Interviewer: The starting design is an antibody Fv directed at a bAvd-like domain-containing protein from Pseudomonadota.

Target: MALHTDTEIYKATYSLAQLVTQLVAGMPRNYKADFGAELRKRCMGLVMRVYEANTAADRVDVLRSMRQEVEAVNLCLRLSVDLKLISRGQYGRAIAITESIGKQATGWQKQSERALDAGLSRQPGQRAFESGRAAGPQAHRQAQKGYRRQSSE

Starting design: VH: QVQLVQSGAEVKKPGASVKVSCKASGYTDDDYDIHWVRQAPGQGLEWMGTIFLPNGQTNYAQKFQGRVSMTRDTSTSTVYMELSSLRYEDTAVYYCARTPDDDDDDDDLTIQLGLEYWGQGTLVTVSS VL: QSVLTQPASVSGSPGQSITISCTGTSSDVAFNGLVSWYQQHPGKAPKLMIYEVSKRPSGVSSRFSGSKSGNTASLTISGLQAEDEADYYCFSLASAIETVFGGGTKLTVL

Structure prediction before any mutation:
């Protein structure tokens, strides 16, 4: 089993946690204890989600939850800039990381859904009795490239 | 018109400190980053650090930790960079630079990492 | 401290197109859409030419374009002119909290 700490998504979530910890340290005291602490906690939660997804037997639900949690972090970051707690440059650095995390989580989720749909779990202890044999994502639809609807951007 | 006007050239001895100022004009909003970048003669650009104007939070390049201090005076729209324990290799032109203007469109609260406005530079010479 | 690698020099003749590369060693540095490019003439402050990989500030010629592929960002100058002779720097994240310039590329116009 490859260590989850060697993945690009782990590196991205850890980088976000480092950045946000610094940003919160610079916030006014009345924001650190509630708003800042919540933002830090959410970012550390993303790091734990990577570990959880790497060790889960069925990681699709973990990754789906992780994507929702990224959007919550994005909202807190937007509010941080609107309240002038962080600069637009600091916001840009943070959002670049959360976008990277979101794209990787989406790609990992879609890859995991394809594996379940195709029945590629052929481990000796996971024979055809695996419950996910035919329950994968919509096998009749082509997955779009990227982590969101691909269009001419 | 955003302008960043820096203090004049300085000559310092090794071991001294230098404090370079950067006065902003042409805007009243203070929610921008100010970066400091230096360039030794014949060399490339070297990022030193940044200061976030609303709360004074700083981030310094590891190379300068312990020797650099960036501060602000919001009443005069002036940022200061102080470099202590000067060495001969600190001889350089020191620039302040500001991040790009905001976009008024809500969809354009976007990622902007760039140094759009630059001061004229301040030559600091360290010699005995 | 540099994690952004640029060629030391490139050259081209008037009217040609040239490309300057900027390769990051960390996947979260050059490829989060935050790469910017600077032109510097001798004795002058740098000038922002490209931000967010491929966007041009107002007043920058459309002969300058930026792109990214994998871990490498590129600045392309088409229709090369004598005044394009300068040093060019890329700029991006070095880590979660630091930014860095590339080592710089001297463009010579023959």
């Amino acid at each position: 089993m490859a260590l989850h700490t060697d993945t690009e998504i782990y590196k991205a979530t850890y980088s976000l946690a480092q950045l946000v910890t610094q940003l919160v340290a610079g916030m006014p005291r009345n924001y650190k204890a509630d708003f800042g602490a919540e933002l830090r906690k959410r970012c550390m939660g993303l790091v734990m989600r990577v570990y959880e997804a790497n060790t889960a037997a069925d990681r699709v639900d973990v990754l789906r939850s992780m994507r929702q949690e990224v959007e919550a972090v994005n909202l807190c970051l937007r509010l941080s800039v609107d309240l002038k707690l962080i600069s637009r440059g600091q916001y840009g650095r943070a959002i670049a990381i959360t976008e990277s995390i979101g794209k990787q989580a989406t790609g990992w989720q879609k890859q995991s859904e394809r594996a379940l749909d195709a029945g590629l779990s052929r481990q000796p202890g996971q024979r055809a009795f695996e419950s996910g044999r035919a329950a994968g994502p919509q096998a009749h639809r082509q997955a779009q490239k990227g982590y969101r609807r691909q269009s001419s951007e | 018109q955003v302008q960043l006007v820096q203090s004049g050239a300085e000559v310092k001895k090794p071991g001294a400190s230098v404090k370079v100022s950067c006065k902003a004009s042409g805007y009243t909003d203070d929610d921008y980053d100010i970066h400091w970048v230096r360039q030794a003669p014949g060399q490339g650009l070297e990022w030193m650090g940044t200061i976030f104007l609303p709360n004074g939070q700083t981030n310094y390049a590891q190379k300068f930790q312990g020797r650099v201090s960036m501060t602000r005076d919001t009443s005069t729209s002036t940022v200061y960079m102080e470099l202590s324990s000067l060495r001969y290799e600190d001889t350089a032109v020191y620039y302040c630079a500001r991040t790009p203007d905001d976009d008024d469109d809500d969809d354009d609260l976007t990622i902007q990492l760039g140094l759009e406005y630059w001061g004229q530079g301040t030559l600091v010479t360290v010699s005995s | 401290q540099s994690v952004l690698t640029q060629p030391a020099s490139v050259s081209g003749s008037p009217g040609q197109s040239i490309t300057i590369s900027c390769t990051g060693t960390s996947s979260d540095v050059a490829f989060n859409g935050l790469v910017s490019w600077y032109q510097q003439h001798p004795g002058k402050a740098p000038k922002l030419m490209i931000y967010e990989v491929s966007k041009r500030p107002s007043g920058v010629s459309s002969r300058f374009s930026g792109s990214k592929s994998g871990n490498t960002a590129s600045l392309t100058i088409s229709g090369l002119q004598a005044e394009d002779e300068a040093d060019y720097y890329c700029f991006s994240l070095a880590s979660a909290i630091e930014t860095v310039f590339g080592g710089g590329t001297k463009l010579t116009v023959l």

How does it sit?

Designer: Every structure and verdict here comes from computation, with no affinity measured. H: and L: mark the binder's heavy and light chains, target residues have no prefix, and numbering is sequential along each chain.

H:D33 and H:F52 meet the target loop spanning K84 to S87. CDR-H3 lies against helical residues including R88, Y91 and G92, while the light chain reaches R93, A96 and a helical stretch from S15 to Q22. Each mutant is built on the incumbent, the best design so far, and compared with it.

Interviewer: Take F to W at position H:52, in CDR-H2, where phenylalanine rests against K84, I86 and S87. Is this mutant predicted to bind more strongly than the start?

Designer: Yes, far more strongly, and it becomes the incumbent. Tryptophan contacts L85, I86 and S87. The binder shifts, bringing H:Q112 against R88 and giving up some contacts, including H:N55's hydrogen bond to the L85 backbone. The broader ring probably covers this loop better.

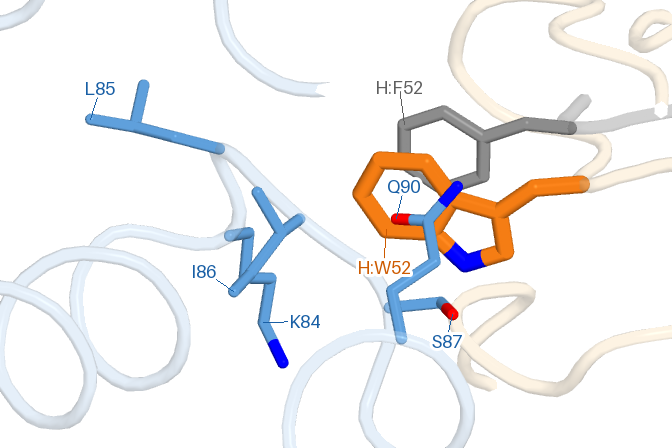
F to W at position H:52 beside K84, L85, I86 and S87, with the old side chain gray, the new one orange and target residues blue. Dashes in these pictures mark polar contacts in a single prediction; the text counts only contacts that most of the models share.

Interviewer: H:D105, in CDR-H3, has no stable contact with the target. Say whether D to R at position H:105 raises predicted binding.

Designer: It doesn't; binding is about flat, so the incumbent stays. Arginine finds no lasting partner either, though the binder moves and H:L113 replaces H:I111 against G92. Charge seems to matter little here.

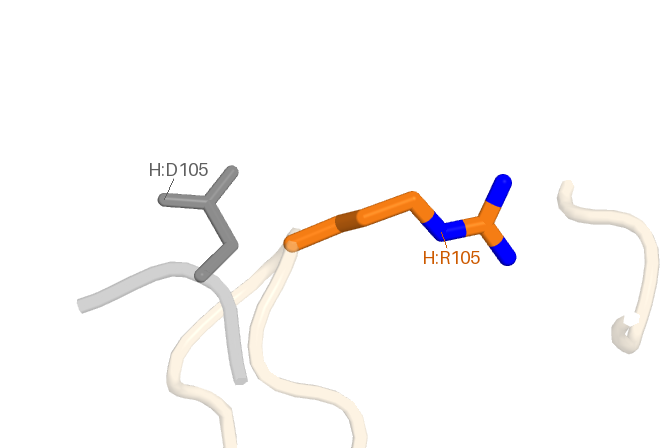
D to R at position H:105, with no target residue near enough to draw.

Interviewer: In the same loop, H:L109 leans on Y91. Label L to R at position H:109 as a predicted gain, loss or neutral.

Designer: Loss, so leucine stays. Arginine holds no steady contact, the pose changes, and H:Q112 leaves R88. A charged group is probably a poor substitute for a nonpolar one against the tyrosine ring.

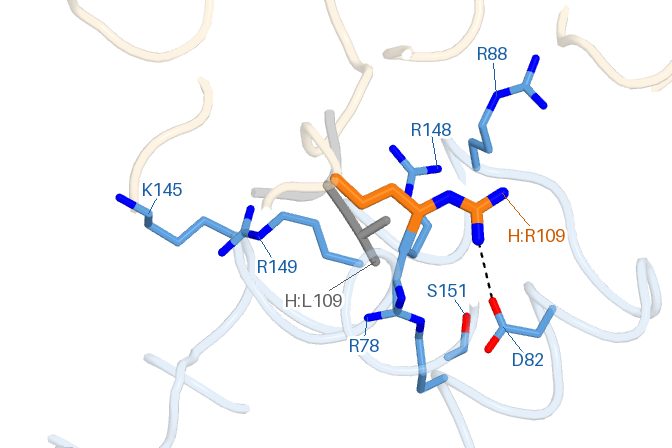
L to R at position H:109, with target residues including R78, D82 and R88.

Interviewer: H:L109 remains, then. In CDR-L1, L:L34 touches A96. Is L to H at position L:34 expected to keep, gain or lose binding?

Designer: Likely to keep it, leaving the incumbent in place. Histidine also touches A96, and a shift brings H:L113 against G92. The small alanine apparently accepts either neighbor.

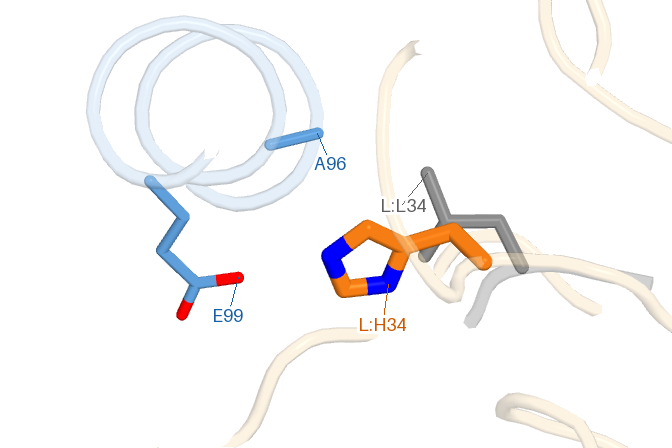
L to H at position L:34, with A96 and E99.

Interviewer: H:D33, in CDR-H1, hydrogen-bonds to S87 and the G89 backbone. After D to H at position H:33, does the modelled antibody bind more or less avidly?

Designer: Far less avidly, it seems, so aspartate stays. The mutant cannot be placed reliably, leaving its contacts unknown. Plausibly the compact carboxylate accepts hydrogen bonds in a geometry that the bulkier ring cannot reproduce.

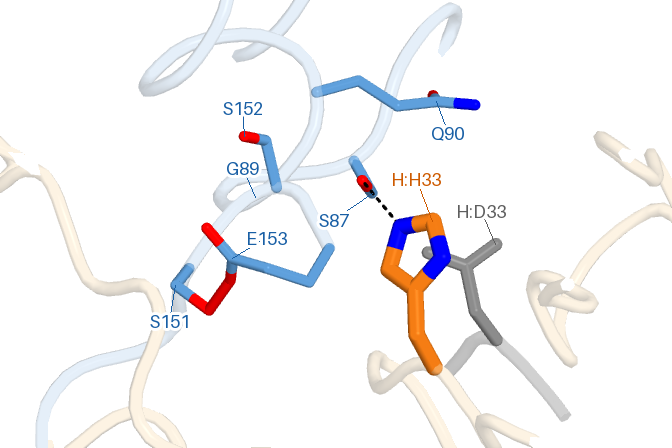
D to H at position H:33, with target residues including S87, G89 and Q90.

Interviewer: H:D108, in CDR-H3, only grazes R148. Would you keep or drop D to Y at position H:108?

Designer: Drop it; predicted binding suffers. Tyrosine settles against R88 and the binder repositions. That new contact does not explain the loss.

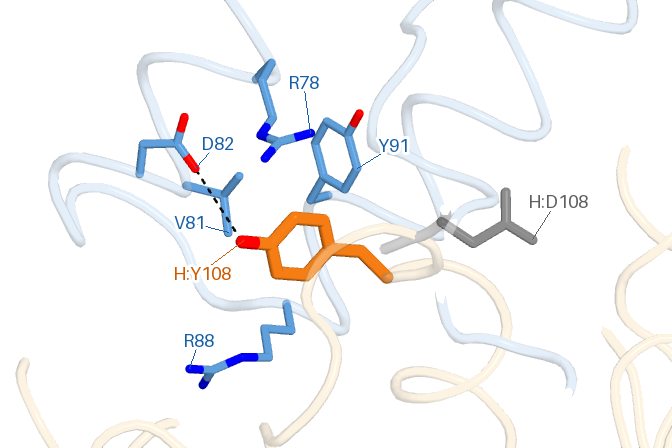
D to Y at position H:108, with the old binder overlaid on the new pose near R78, V81, D82, R88 and Y91.

Interviewer: Consider L to Q at position H:109, again replacing the leucine against Y91. Is this a stronger predicted binder than the incumbent?

Designer: No, weaker, and it is set aside. The pose moves and glutamine only brushes Y91. Since an uncharged polar residue also loses, the position seems to want a hydrophobic side chain.

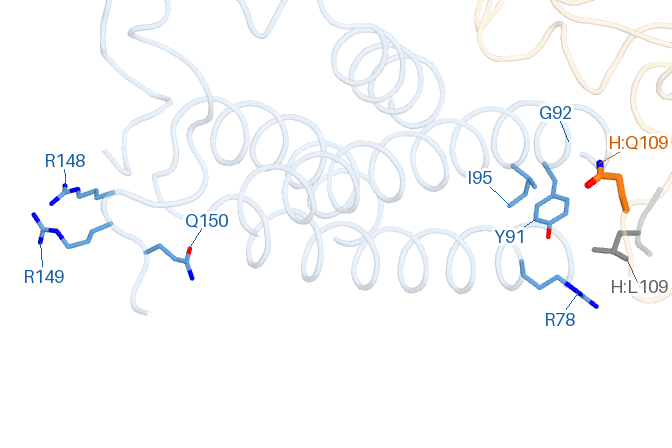
L to Q at position H:109, with target residues including R78, Y91, G92 and I95.

Interviewer: Further along CDR-H3, H:Q112 lies against R88. Say whether Q to G at position H:112 raises computed binding.

Designer: It does, and this mutant is the new incumbent, retaining H:W52. Glycine forms a backbone-to-backbone hydrogen bond with R88. The H:P100 backbone also bonds to R88, H:L109 reaches that arginine, and H:I111 meets Y91, while H:L113 leaves R93. Removing the side chain may give the loop room and flexibility to settle closer.

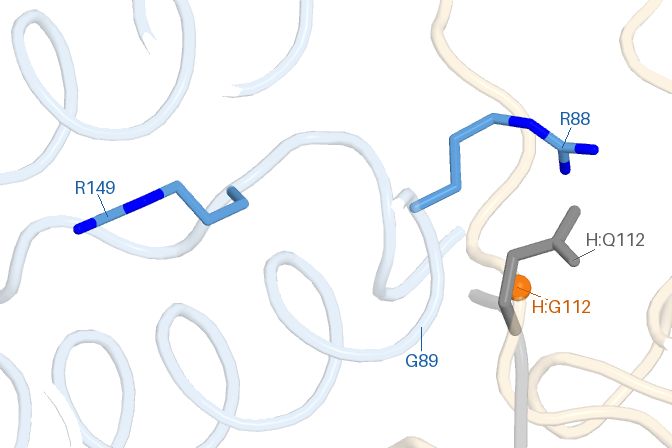
Q to G at position H:112, with R88, G89 and R149.

Interviewer: L:L93, in CDR-L3, contacts the target's R93. Is L to W at position L:93 a predicted gain, loss or neutral?

Designer: A large loss, so leucine stays. Tryptophan still contacts R93, but H:Q57 loses Q22 and its hydrogen bond to Q90, and H:L113 leaves G89. Gains such as a salt bridge from H:D31 to R88 do not compensate. The large ring may disturb how the neighboring heavy chain sits.

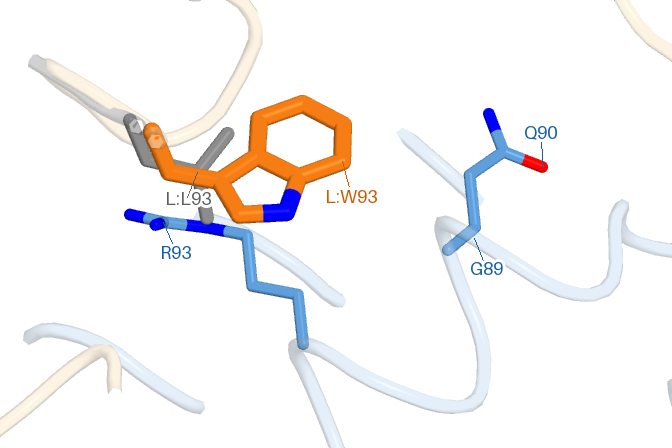
L to W at position L:93, with the old binder overlaid on the new pose near G89, Q90 and R93.

Interviewer: In the incumbent's CDR-H3, H:I111 rests on Y91. Should I expect I to E at position H:111 to keep, gain or lose binding?

Designer: Likely to lose a great deal, so it is not carried forward. Glutamate has no stable partner, H:P100 loses its bond to R88, and H:Q57 lets go of Q22 and Q90, although H:D102 gains a salt bridge with R88. Placing a carboxylate on this largely nonpolar patch is probably costly.

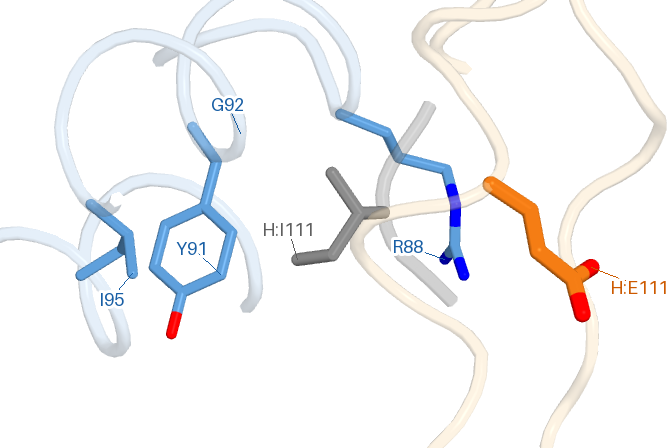
I to E at position H:111, with R88, Y91, G92 and I95.

Interviewer: L:I97, in CDR-L3, now holds the target only through a backbone hydrogen bond to R93. After I to F at position L:97, is modelled binding more or less avid?

Designer: More avid, it seems, and the replacement joins the incumbent. Phenylalanine keeps that bond and lies against Q18, L19 and Q22, though H:I111 slips off Y91. The ring likely reaches a helical surface that isoleucine covers poorly.

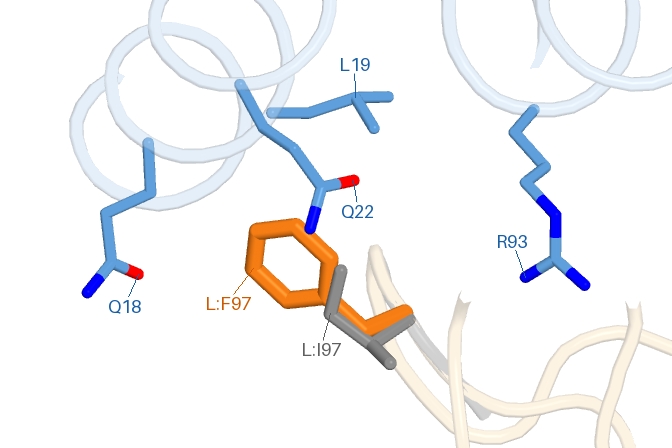
I to F at position L:97, with Q18, L19, Q22 and R93.

Interviewer: H:L109 now nestles among R78, V81, R88 and Y91. Would you keep or drop L to I at position H:109?

Designer: Either way; predicted binding hardly shifts, and the incumbent retains leucine. Isoleucine keeps those contacts except R78, while L:N32 touches A96 and bonds to its backbone. Alongside the arginine and glutamine mutants, this suggests that hydrophobic character matters more than exact branching.

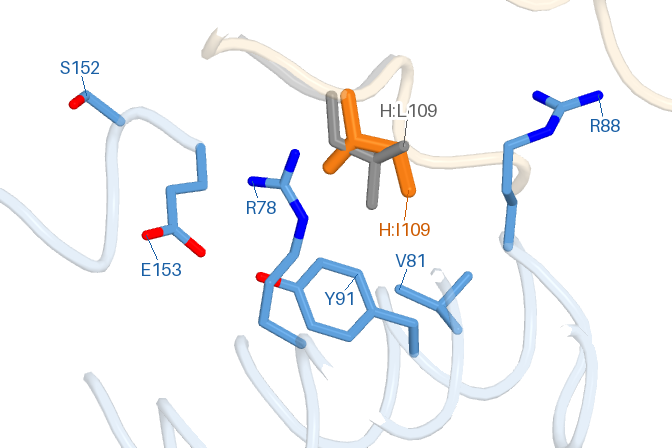
L to I at position H:109, with target residues including R78, V81, R88 and Y91.

Interviewer: H:L113, in CDR-H3, sits over G92. Does L to W at position H:113 make a stronger predicted binder?

Designer: No, a weaker one, so the incumbent stands. Tryptophan covers G92 and R93, and H:T58 and L:N32 gain hydrogen bonds. However, the backbones of H:P100 and H:T110 lose their bonds to R88, and H:I111 leaves G92. The extra bulk may pry the loop from its seat.

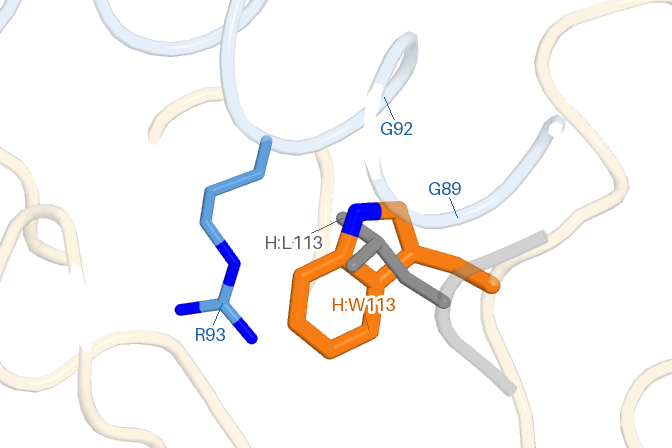
L to W at position H:113, with G89, G92 and R93.

Interviewer: L:N32, in CDR-L1, hydrogen-bonds to K103. Say whether N to G at position L:32 raises predicted binding.

Designer: It doesn't; binding is roughly level, and asparagine stays. Glycine just skims A96, while L:F31 gains contact with the target's I97. The K103 bond may be worth little, or the new contact may offset its loss.

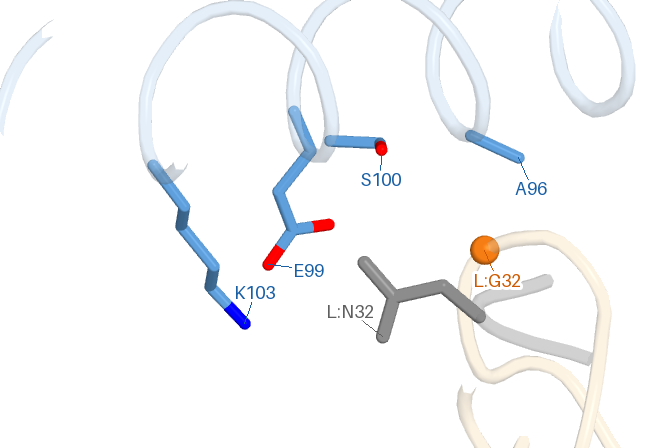
N to G at position L:32, with A96, E99, S100 and K103.

Interviewer: H:D108 has no lasting target contact in this incumbent. Label D to E at position H:108 as a predicted gain, loss or neutral.

Designer: Neutral, so aspartate remains. Glutamate finds no steady partner either. Keeping the charge and adding a little length presumably disturbs the loop less than tyrosine does.

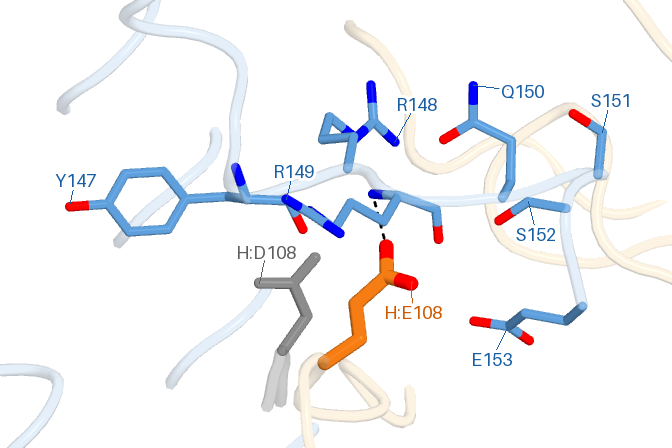
D to E at position H:108, with target residues Y147 through E153.

Interviewer: Which design comes out best overall?

Designer: The one combining F to W at position H:52, Q to G at position H:112 and I to F at position L:97. It is predicted to bind far better than the start, with a confidently modelled interface.

Final design: VH: QVQLVQSGAEVKKPGASVKVSCKASGYTDDDYDIHWVRQAPGQGLEWMGTIWLPNGQTNYAQKFQGRVSMTRDTSTSTVYMELSSLRYEDTAVYYCARTPDDDDDDDDLTIGLGLEYWGQGTLVTVSS VL: QSVLTQPASVSGSPGQSITISCTGTSSDVAFNGLVSWYQQHPGKAPKLMIYEVSKRPSGVSSRFSGSKSGNTASLTISGLQAEDEADYYCFSLASAFETVFGGGTKLTVL

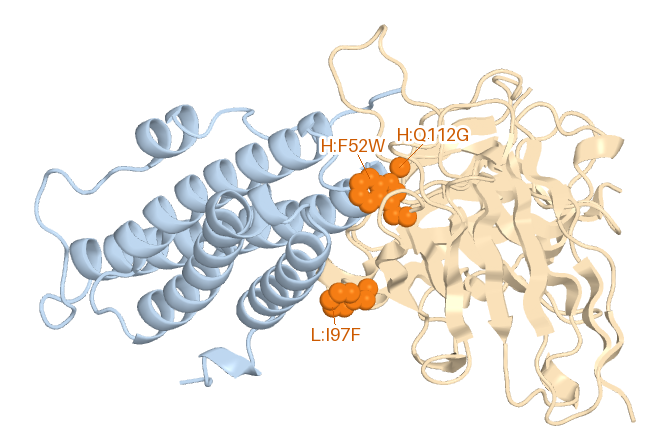
The whole final complex, with the target pale blue, the binder pale orange and side chains that differ from the start as orange spheres.

Interviewer: What does this target want from a binder?

Designer: The predictions favor aromatic rings in particular places: tryptophan at H:52 over L85 to S87, and phenylalanine at L:97 against Q18, L19 and Q22. They favor aspartate at H:33 for hydrogen bonds to S87 and G89, and glycine at H:112, where the CDR-H3 backbone engages R88. Around that loop they prefer medium-sized aliphatic residues: leucine or isoleucine at H:109, isoleucine at H:111, and leucine at H:113 and L:93.

They disfavor histidine at H:33, polar or charged residues at H:109, glutamate at H:111, tyrosine at H:108, and tryptophan at H:113 or L:93. The replacements tried at H:105, L:32 and L:34 make little predicted difference.